# Interface substitutions in a minibinder against serine O-acetyltransferase

The target is serine O-acetyltransferase from Microbacteriaceae.

Target sequence: MDLQGNVTAGTGAASLTPGAVLRTVLTARYSAVFLYRLSQRTGRWLPFLAGLIKQFNQFLTGADLAWQSSAGSGLVLFHPSGVVIGPDVRLGRDCKIQQGVTLGGLGSSHGAPPASPTIGNRVAVGAGARVIGKIELADDCEVGANAVVTKSGPAGWVAVGIPATWRARSEHRQPQ

Starting minibinder sequence: SMIDIKIYNASQEDYDRIRDYLLSIGFRQEEEVIFRRDDIYVVANWFENGYGVWYIDLFIVRQ

Here is the predicted structure of the unmutated complex.
Amino acid sequence: MDLQGNVTAGTGAASLTPGAVLRTVLTARYSAVFLYRLSQRTGRWLPFLAGLIKQFNQFLTGADLAWQSSAGSGLVLFHPSGVVIGPDVRLGRDCKIQQGVTLGGLGSSHGAPPASPTIGNRVAVGAGARVIGKIELADDCEVGANAVVTKSGPAGWVAVGIPATWRARSEHRQPQ
Amino acid sequence: SMIDIKIYNASQEDYDRIRDYLLSIGFRQEEEVIFRRDDIYVVANWFENGYGVWYIDLFIVRQ
């Protein structure tokens, strides 16, 4: 559930107390996700209004979240400023996105329509990273800060650098 | 040391001119969206924001 995931991210609490819920609803991180979901529901029937909701969301939070994309439950935008999610991007459940991240299609492909990333469950994307093109990031991947990912990655691996390279996750890596 | 530029309402021709300019001043295209000259990388992409507006995303990094 988006609300519970964002309450935990904002407060450190796993439970849904009234004070934690209110504080989360008033924060930019939950507002960005809430307005994103509203724009998606609106866009199926009223695309113009979905566009207005997206523009309002971008004004309020700094996040540019296309209503034509999809994301499973539990999406967390820790700091929504500068986040771009392009149309036709697909994210699975429980993804965590830092500030300044771009998930976008590849519009410069000659003779073909833009193709957008497909991102699995529980993927974490570090600040300023870019995930570009018709690529697949499998479940539990991690993208390092400022990495530029243009190639698909296997489950549980970590992408770093420009251009990004995928590396197997170390067993001694501490969860944080 | 990082510059992030967005150019709104850009055509494919606008993107092609930027790419050609980068190539003319010595960048090599290492991948479809990544250009490199020495220690400078330019990540240049052109895509739509879902509302019929196309823009160019430029990310310039010195490593």
């Amino acid at each position: 559930m988006d609300l519970q995931g964002n309450v935990t991210a904002g407060t450190g609490a796993a439970s849904l107390t009234p004070g934690a819920v209110l504080r989360t609803v008033l924060t930019a991180r939950y507002s960005a996700v809430f307005l994103y979901r509203l724009s998606q529901r609106t866009g199926r029937w009223l695309p113009f209004l979905a566009g207005l909701i997206k523009q309002f969301n971008q004004f309020l939070t700094g996040a540019d979240l296309a209503w034509q994309s999809s994301a499973g439950s539990g999406l967390v935008l820790f700091h929504p400023s500068g986040v771009v999610i392009g149309p036709d991007v697909r994210l699975g459940r429980d993804c965590k996105i830092q500030q300044g991240v771009t998930l976008g299609g590849l519009g410069s492909s000659h003779g073909a329509p833009p193709a957008s990333p497909t991102i699995g469950n529980r993927v974490a994307v570090g600040a300023g990273a870019r995930v570009i093109g018709k690529i697949e990031l499998a479940d539990d991947c991690e993208v390092g800060a400022n990495a530029v990912v243009t190639k698909s990655g296997p489950a549980g691996w970590v992408a770093v650098g420009i251009p990004a390279t995928w590396r197997a996750r170390s067993e001694h890596r501490q969860p944080q | 040391s990082m510059i992030d530029i967005k150019i709104y309402n850009a055509s494919q021709e606008d993107y092609d001119r930027i790419r050609d300019y980068l190539l003319s001043i010595g960048f090599r295209q290492e991948e479809e969206v990544i250009f490199r000259r020495d220690d400078i990388y330019v990540v240049a992409n052109w895509f739509e924001n879902g509302y019929g507006v196309w823009y160019i995303d430029l990310f310039i990094v010195r490593q």

All structures and binding effects described here are computed predictions rather than measurements.

## The Arg130 region and the flanking loops

The binder bearing Asn49Tyr and Asp57Trp is predicted to engage the target less tightly than the starting design, which remains the current lead. Loop residue Asn49 originally grazes target Lys54, Asp64 and Ala66, while Asp57, on the binder's fifth strand, forms a salt bridge with target Arg130. The mutant cannot be placed reliably on the target. Replacing a paired carboxylate with a bulky, neutral indole is a plausible cause, although the substitutions are not tested separately.

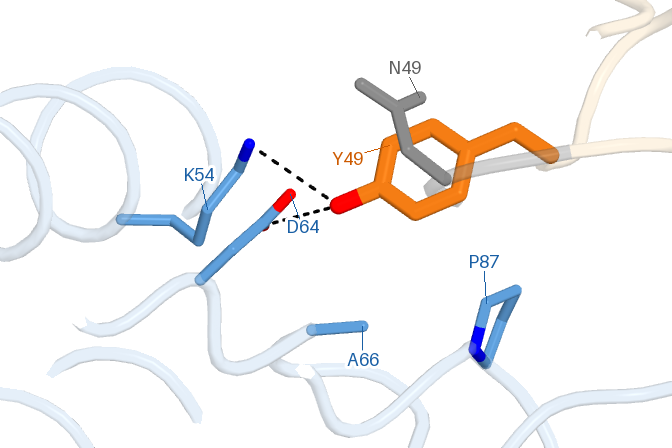
Asn49Tyr is shown with the old side chain in gray, the new one in orange, and target Lys54, Asp64, Ala66 and Pro87 in blue. The close-ups each come from a single predicted structure, whose polar contacts are dashed; the text follows the consensus of the predictions, so the two can differ.

If the current lead receives Lys6Tyr and Val33Lys, it is expected to bind less strongly, and the pair is dropped. Lys6, on the binder's first strand, lies near the like charge of target Arg130, and loop residue Val33 rests against target Ile132. No dependable complex emerges. Putting a charge beside that isoleucine may cost more than relieving the repulsion gains.

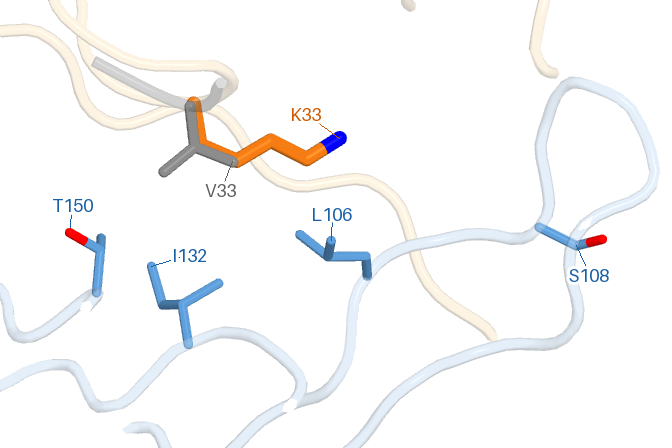
Val33Lys is shown with target Leu106, Ser108, Ile132 and Thr150.

What Tyr55Asn and Gln63Met produce is essentially unaltered predicted binding, so the lead stands. On the binder's fifth strand, Tyr55 only brushes target Asp64 and Val84, and asparagine makes no lasting contact. The binder's last residue skims target Ile162 as either glutamine or methionine. Neither position appears to have much contact to lose in this design.

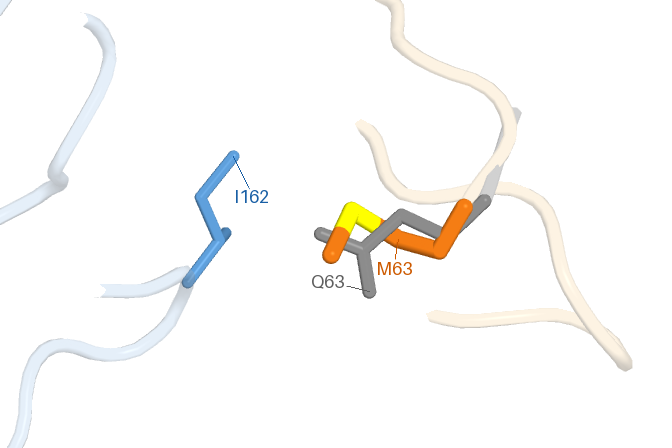
Gln63Met is shown beside target Ile162.

According to the prediction, the mutant with Glu32Leu and Val61Trp binds worse than the current lead, and it is set aside. Binder loop residue Glu32 touches target Leu106 and hydrogen-bonds to target Ser109, while Val61, on the fifth strand, meets target Ile162. The mutant's placement is uncertain. Leucine cannot make that side-chain hydrogen bond, and tryptophan may crowd a site that suits valine, so either could contribute.

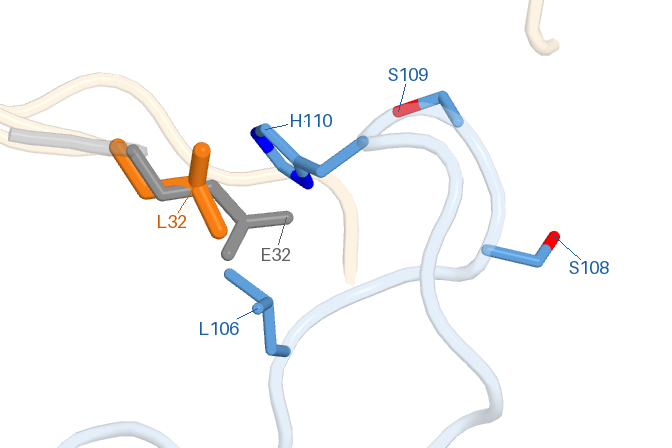
Glu32Leu is shown with target Leu106, Ser108, Ser109 and His110.

The binder bearing Asp4Trp and Gln63Val is modelled as engaging the target less tightly than the current lead, and is not kept. First-strand Asp4 forms a salt bridge with target Arg130, whereas binder Gln63 hardly reaches target Ile162. As with Asp57Trp, a mutant lacking an acidic partner for this arginine has no reliable placement, which suggests that the charge pairing helps position the binder.

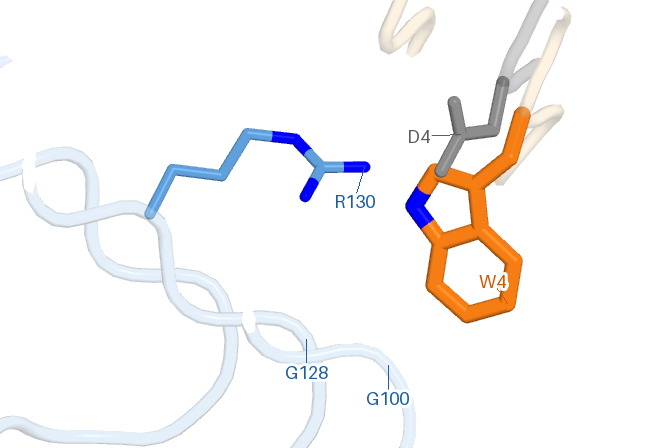
Asp4Trp is shown with target Gly100, Gly128 and Arg130.

## The rim of the interface

With Glu48Asp and Gly50Gln, the binder is expected to bind about as strongly as before, and the lead is unchanged. Either acid at position 48, on the binder's fourth strand, just grazes target Pro87. In the adjoining loop, a backbone hydrogen bond from Gly50 to target Gln68 gives way to glutamine contacts with target Lys54 and Trp67, while binder Tyr51 loses touch with that lysine. The gains and losses may cancel.

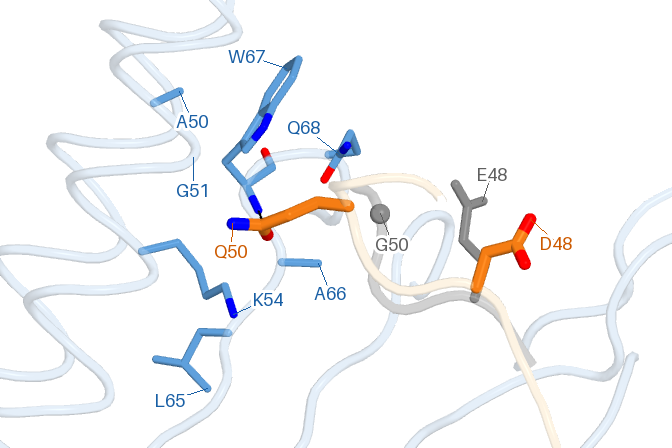
Gly50Gln and Glu48Asp are shown with target residues including Lys54, Trp67 and Gln68.

Tyr15Arg and Glu48Leu produce little change in predicted binding and are not carried forward. Tyr15, in the binder's helix, lies against target Ser108, a contact that arginine does not maintain. Binder Leu48 stays at the fringe of target Pro87. Elsewhere, binder Phe47 gains contact with target Gly104 and binder Val33 leaves target Ile132, among other shifts. The tyrosine's contact seems dispensable here.

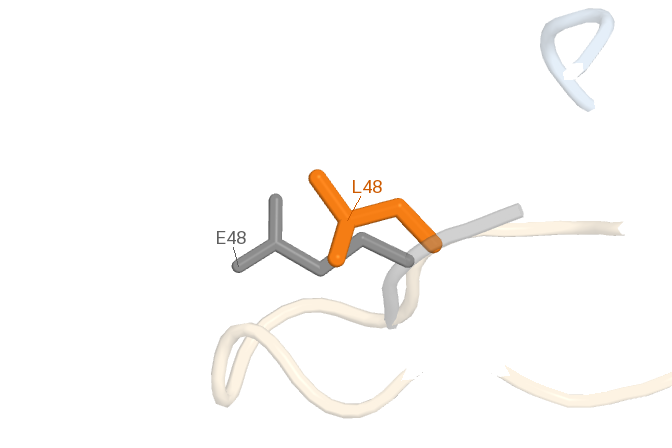
Glu48Leu is shown with no target residue near enough to be drawn.

By the prediction, the mutant with Glu32Tyr and Gly50Asn binds much like the current lead, which is retained. Binder Tyr32 keeps the contact with target Leu106 and exchanges the hydrogen bond to target Ser109 for packing and backbone hydrogen bonds at target Ile132 and Gly133. Binder Asn50 still bonds to target Gln68, but binder Asn45 loses its bond to the backbone of target Gly105. New contacts need not help when others are surrendered.

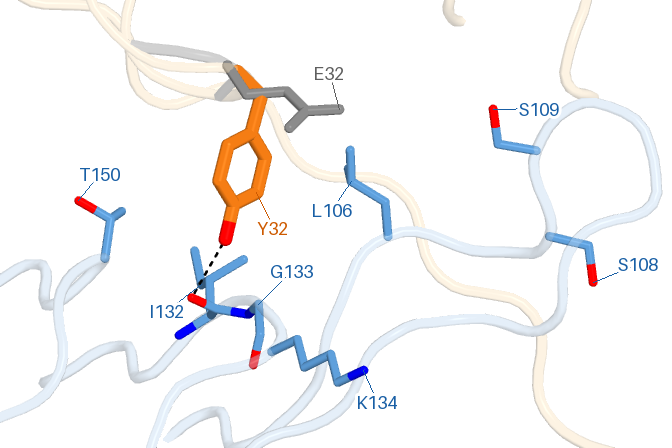
Glu32Tyr is shown with target residues including Leu106, Ser109, Ile132 and Gly133.

The binder bearing Lys6Gln and Trp54Tyr is predicted to engage the target about as tightly as the current lead, and does not replace it. Binder Gln6 removes the like charge near target Arg130 and lightly touches target Val84. On the fifth strand, the smaller ring at position 54 meets target Ser109 instead of Gly107. The result suggests that the lysine's repulsion is no major burden.

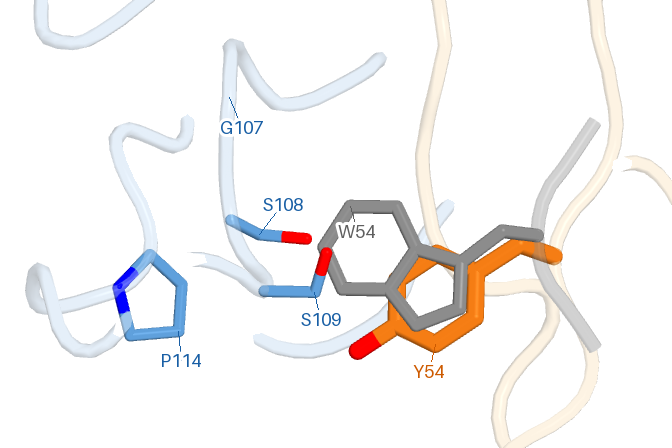
Trp54Tyr is shown with target Gly107, Ser108, Ser109 and Pro114.

## The binder's sheet face and adjoining loops

If Glu48Leu and Phe59Ile are introduced, the binder is expected to bind less strongly, so the lead stays. Binder Glu48 is marginal to target Pro87, but fifth-strand Phe59 lies against target Arg130 and Val148. The mutant finds no convincing position on the target. Because Glu48Leu is tolerated alongside Tyr15Arg, suspicion falls on Phe59Ile, whose shorter, branched side chain may not cover the same surface as a flat ring.

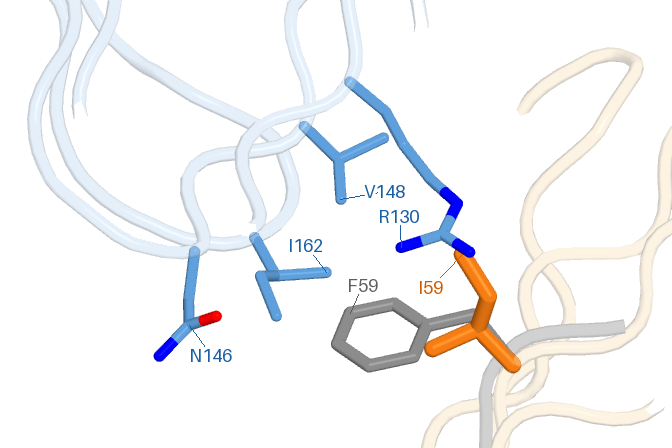
Phe59Ile, laid onto the earlier design's pose, is shown with target Arg130, Asn146, Val148 and Ile162.

What Gln12Met and Asn49Tyr produce is tighter predicted binding, and this mutant becomes the current lead. Where binder Asn49 made only glancing contacts, tyrosine rests against target Asp64 and hydrogen-bonds to it, plausibly because its longer side chain brings a donor within reach. In the helix, Gln12 brushed target His110, and methionine has no steady partner. Binder Val33 and Trp46 also gain contact with target Leu106, although hydrogen bonds to the backbone of target Gly105 and Gly107 are lost. Credit cannot be divided, but the result points toward Asp57Trp as the liability in the first mutant.

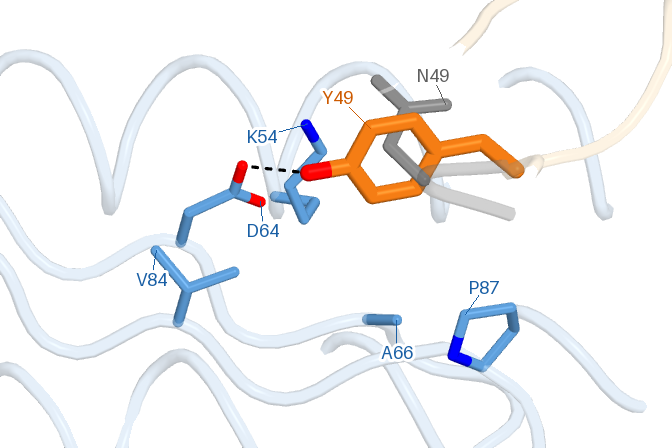
Asn49Tyr is shown with target Lys54, Asp64, Ala66, Val84 and Pro87.

According to the prediction, the mutant with Lys6Val and Glu32Arg binds far worse than the current lead, and it is discarded. In this lead, binder Lys6 hydrogen-bonds to target Thr102, whereas the short, nonpolar valine makes no stable contact. Binder Arg32 keeps touching target Leu106 and bonds to target Ser109, while binder Trp46 and Phe47 lose contact with target Leu106 and Gly86, respectively. The lost lysine bond, the charge reversal or both may be responsible.

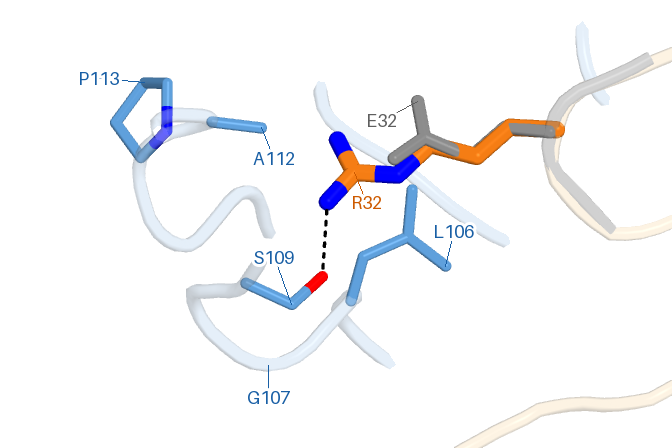
Glu32Arg is shown with target Leu106, Gly107, Ser109, Ala112 and Pro113.

The binder bearing Trp54Tyr and Tyr55Phe is computed to engage the target more tightly than the current lead, and takes its place. Neither ring at binder position 54 holds a steady contact here. Binder Phe55 gives up the tyrosine's hydrogen bond to target Thr102 but sits against both that threonine and target Val84, which binder Lys6 now also reaches. A wholly nonpolar ring may suit these methyl-bearing side chains, though an indirect contribution from Trp54Tyr remains possible.

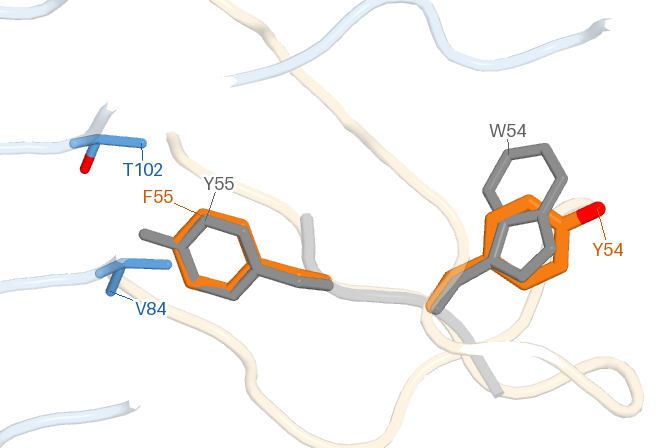
Tyr55Phe and Trp54Tyr are shown with target Val84 and Thr102.

If the lead acquires Gly52Asp and Phe59Val, it is expected to bind far less strongly, and neither is kept. Binder Asp52 adds a hydrogen bond to target His110 from a previously unengaged loop position. However, binder Phe59 spans target Arg130, Asn146, Val148 and Ile162, and valine retains only the arginine contact. Together with the Phe59Ile mutant, this suggests that a small branched side chain cannot stand in for the ring.

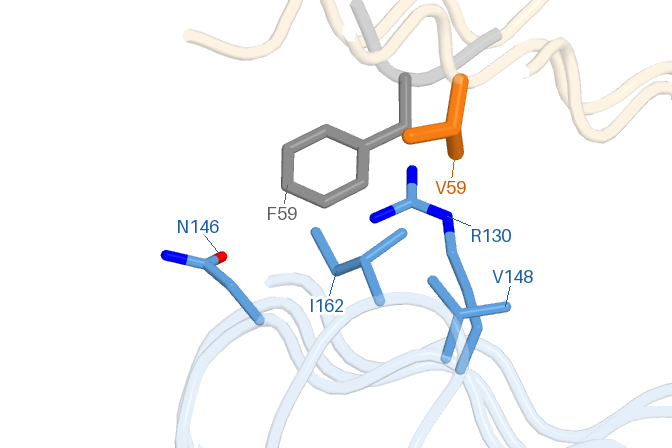
Phe59Val is shown with target Arg130, Asn146, Val148 and Ile162.

Met2Ile and Ile34Phe produce tighter modelled binding, and both pass into the current lead. Binder position 2, on the first strand, touches target Asn146 before and after. On the third strand, Ile34 met target Pro163, whereas phenylalanine reaches target Leu106, Ile132 and Thr150. Binder Asn9 and Asn45 gain hydrogen bonds to target Gln55 and the Gly105 backbone, while binder Glu31 loses its bond to target Thr150. Fuller coverage of a largely nonpolar patch is a reasonable explanation, although Ile34Phe is not tested alone.

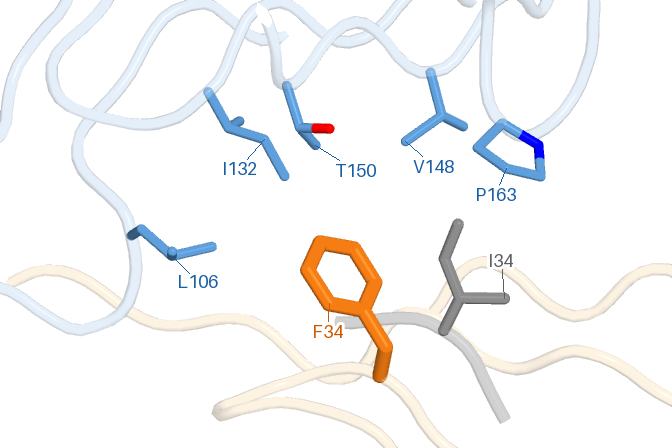
Ile34Phe is shown with target Leu106, Ile132, Val148, Thr150 and Pro163.

## The target's glycine- and serine-rich loop

The prediction has the mutant with Met12Gln and Gly50Ser binding far worse than the current lead, which stays. Binder Met12 has no steady contact, and glutamine only skims target Ser108, Ser109 and His110. Binder position 50 trades a faint contact with target His110 for another with target Lys54. These local changes hardly explain so large an effect. Elsewhere, binder Lys6 loses its bond to the target Gly100 backbone and binder Tyr8 leaves target Gln58 and Asp64, suggesting a broader shift.

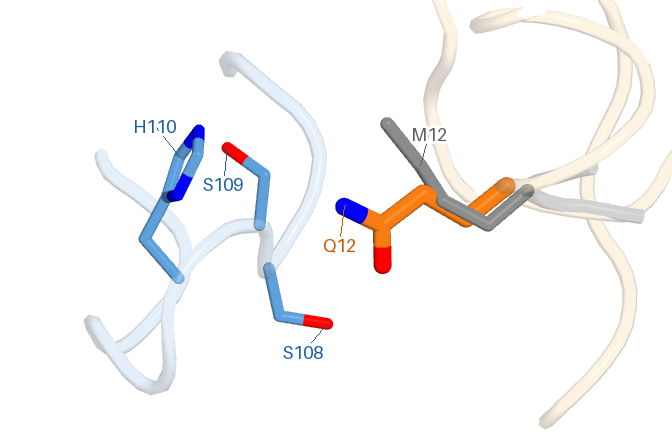
Met12Gln is shown with target Ser108, Ser109 and His110, with the old binder laid onto the new pose.

The binder bearing Met12Gln and Phe47Tyr is predicted to engage the target far less tightly than the current lead, and is rejected. Binder Gln12 gains a hydrogen bond to the target Ser109 backbone. Fourth-strand Phe47 nestles among target Val84, Gly86, Pro87, Thr102 and Gly104, but tyrosine leaves the valine, Gly86 and the proline and picks up target Gly105. Its hydroxyl may fit this site poorly. The same binder Lys6 and Tyr8 contacts disappear as in the preceding mutant, so Met12Gln may also contribute.

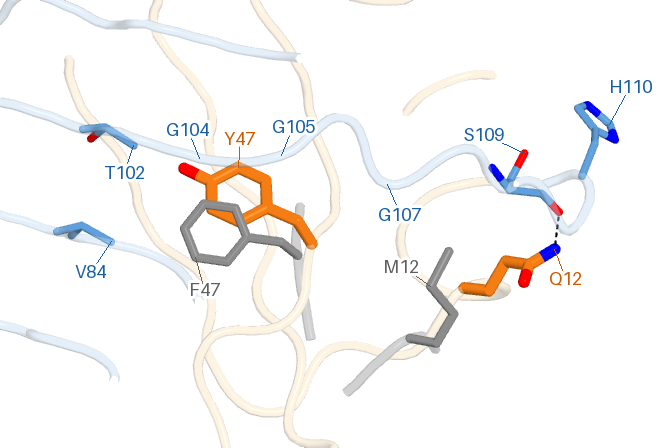
Phe47Tyr and Met12Gln are shown with target residues including Val84, Thr102, Gly104, Gly105 and Ser109.

With Phe47Tyr and Glu48Leu, the binder is expected to bind far less strongly, and the lead is retained. Binder Tyr47 loses target Val84 and Thr102 while reaching target Gly105 and Pro114. In this lead, binder Glu48 pairs backbone to backbone with target Ser108 and His110 and touches target Ser109, whereas leucine merely grazes target Pro87. Binder Phe34 also loses target Leu106 and Ile132. Since leucine has the same backbone groups, the lost pairing probably reflects a change in alignment, which either substitution could cause.

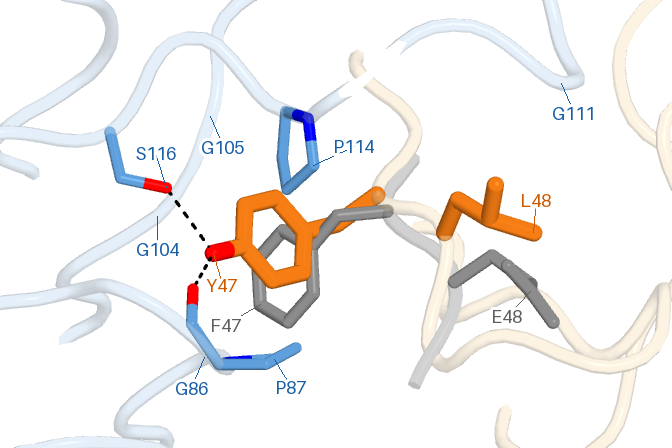
Phe47Tyr and Glu48Leu are shown with target residues including Gly86, Pro87, Gly104, Gly105 and Pro114.

## The whole interface

The best design carries Met2Ile, Gln12Met, Ile34Phe, Asn49Tyr, Trp54Tyr and Tyr55Phe. It is predicted to bind far better than the starting design, and its interface is modelled with confidence.

Final sequence: SIIDIKIYNASMEDYDRIRDYLLSIGFRQEEEVFFRRDDIYVVANWFEYGYGVYFIDLFIVRQ

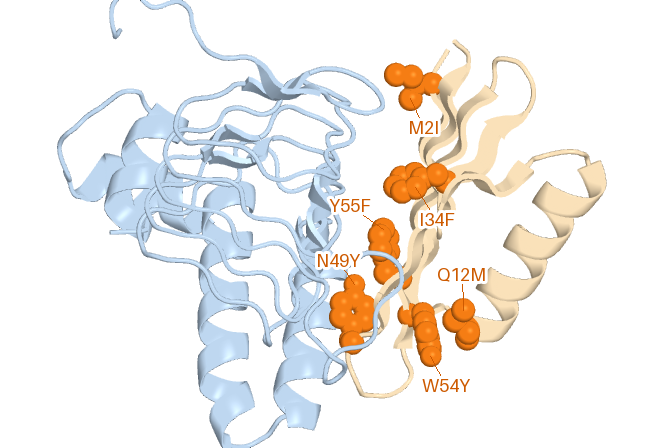
The final complex is shown with the target in pale blue, the binder in pale orange, and the side chains that differ from the start as orange spheres.

The predictions favor a binder sheet that presents phenylalanine to the target's largely nonpolar patches. Binder Phe47 and Phe55 meet the surface around target Val84, Phe34 covers target Leu106 and Ile132, and Phe59 extends from target Arg130 to Ile162. Binder Tyr41, Val43 and Val61 add packing against target Val148 and Ile162.

The favored polar contacts are aspartates at binder positions 4 and 57 for target Arg130, tyrosine at 49 for target Asp64, and hydrogen bonds from binder Asn45, Trp46 and Glu48 to the target backbone between Gly105 and His110. Binder Lys6 appears worth keeping for its hydrogen bonding despite the nearby arginine. Methionine at 12 also accompanies better predictions, although no direct contact explains why.

Because every substitution is tested in a pair, the changes to avoid are inferences: tryptophan in place of the Arg130-facing aspartates, smaller branched residues at binder position 59, a ring hydroxyl at 47, and a return to glutamine at 12. Binder positions 15 and 63 appear more forgiving. Positions 6, 32, 48 and 50 tolerate some changes in the starting design but feature in large predicted losses later, so their tolerance should not be assumed once the surrounding interface has changed.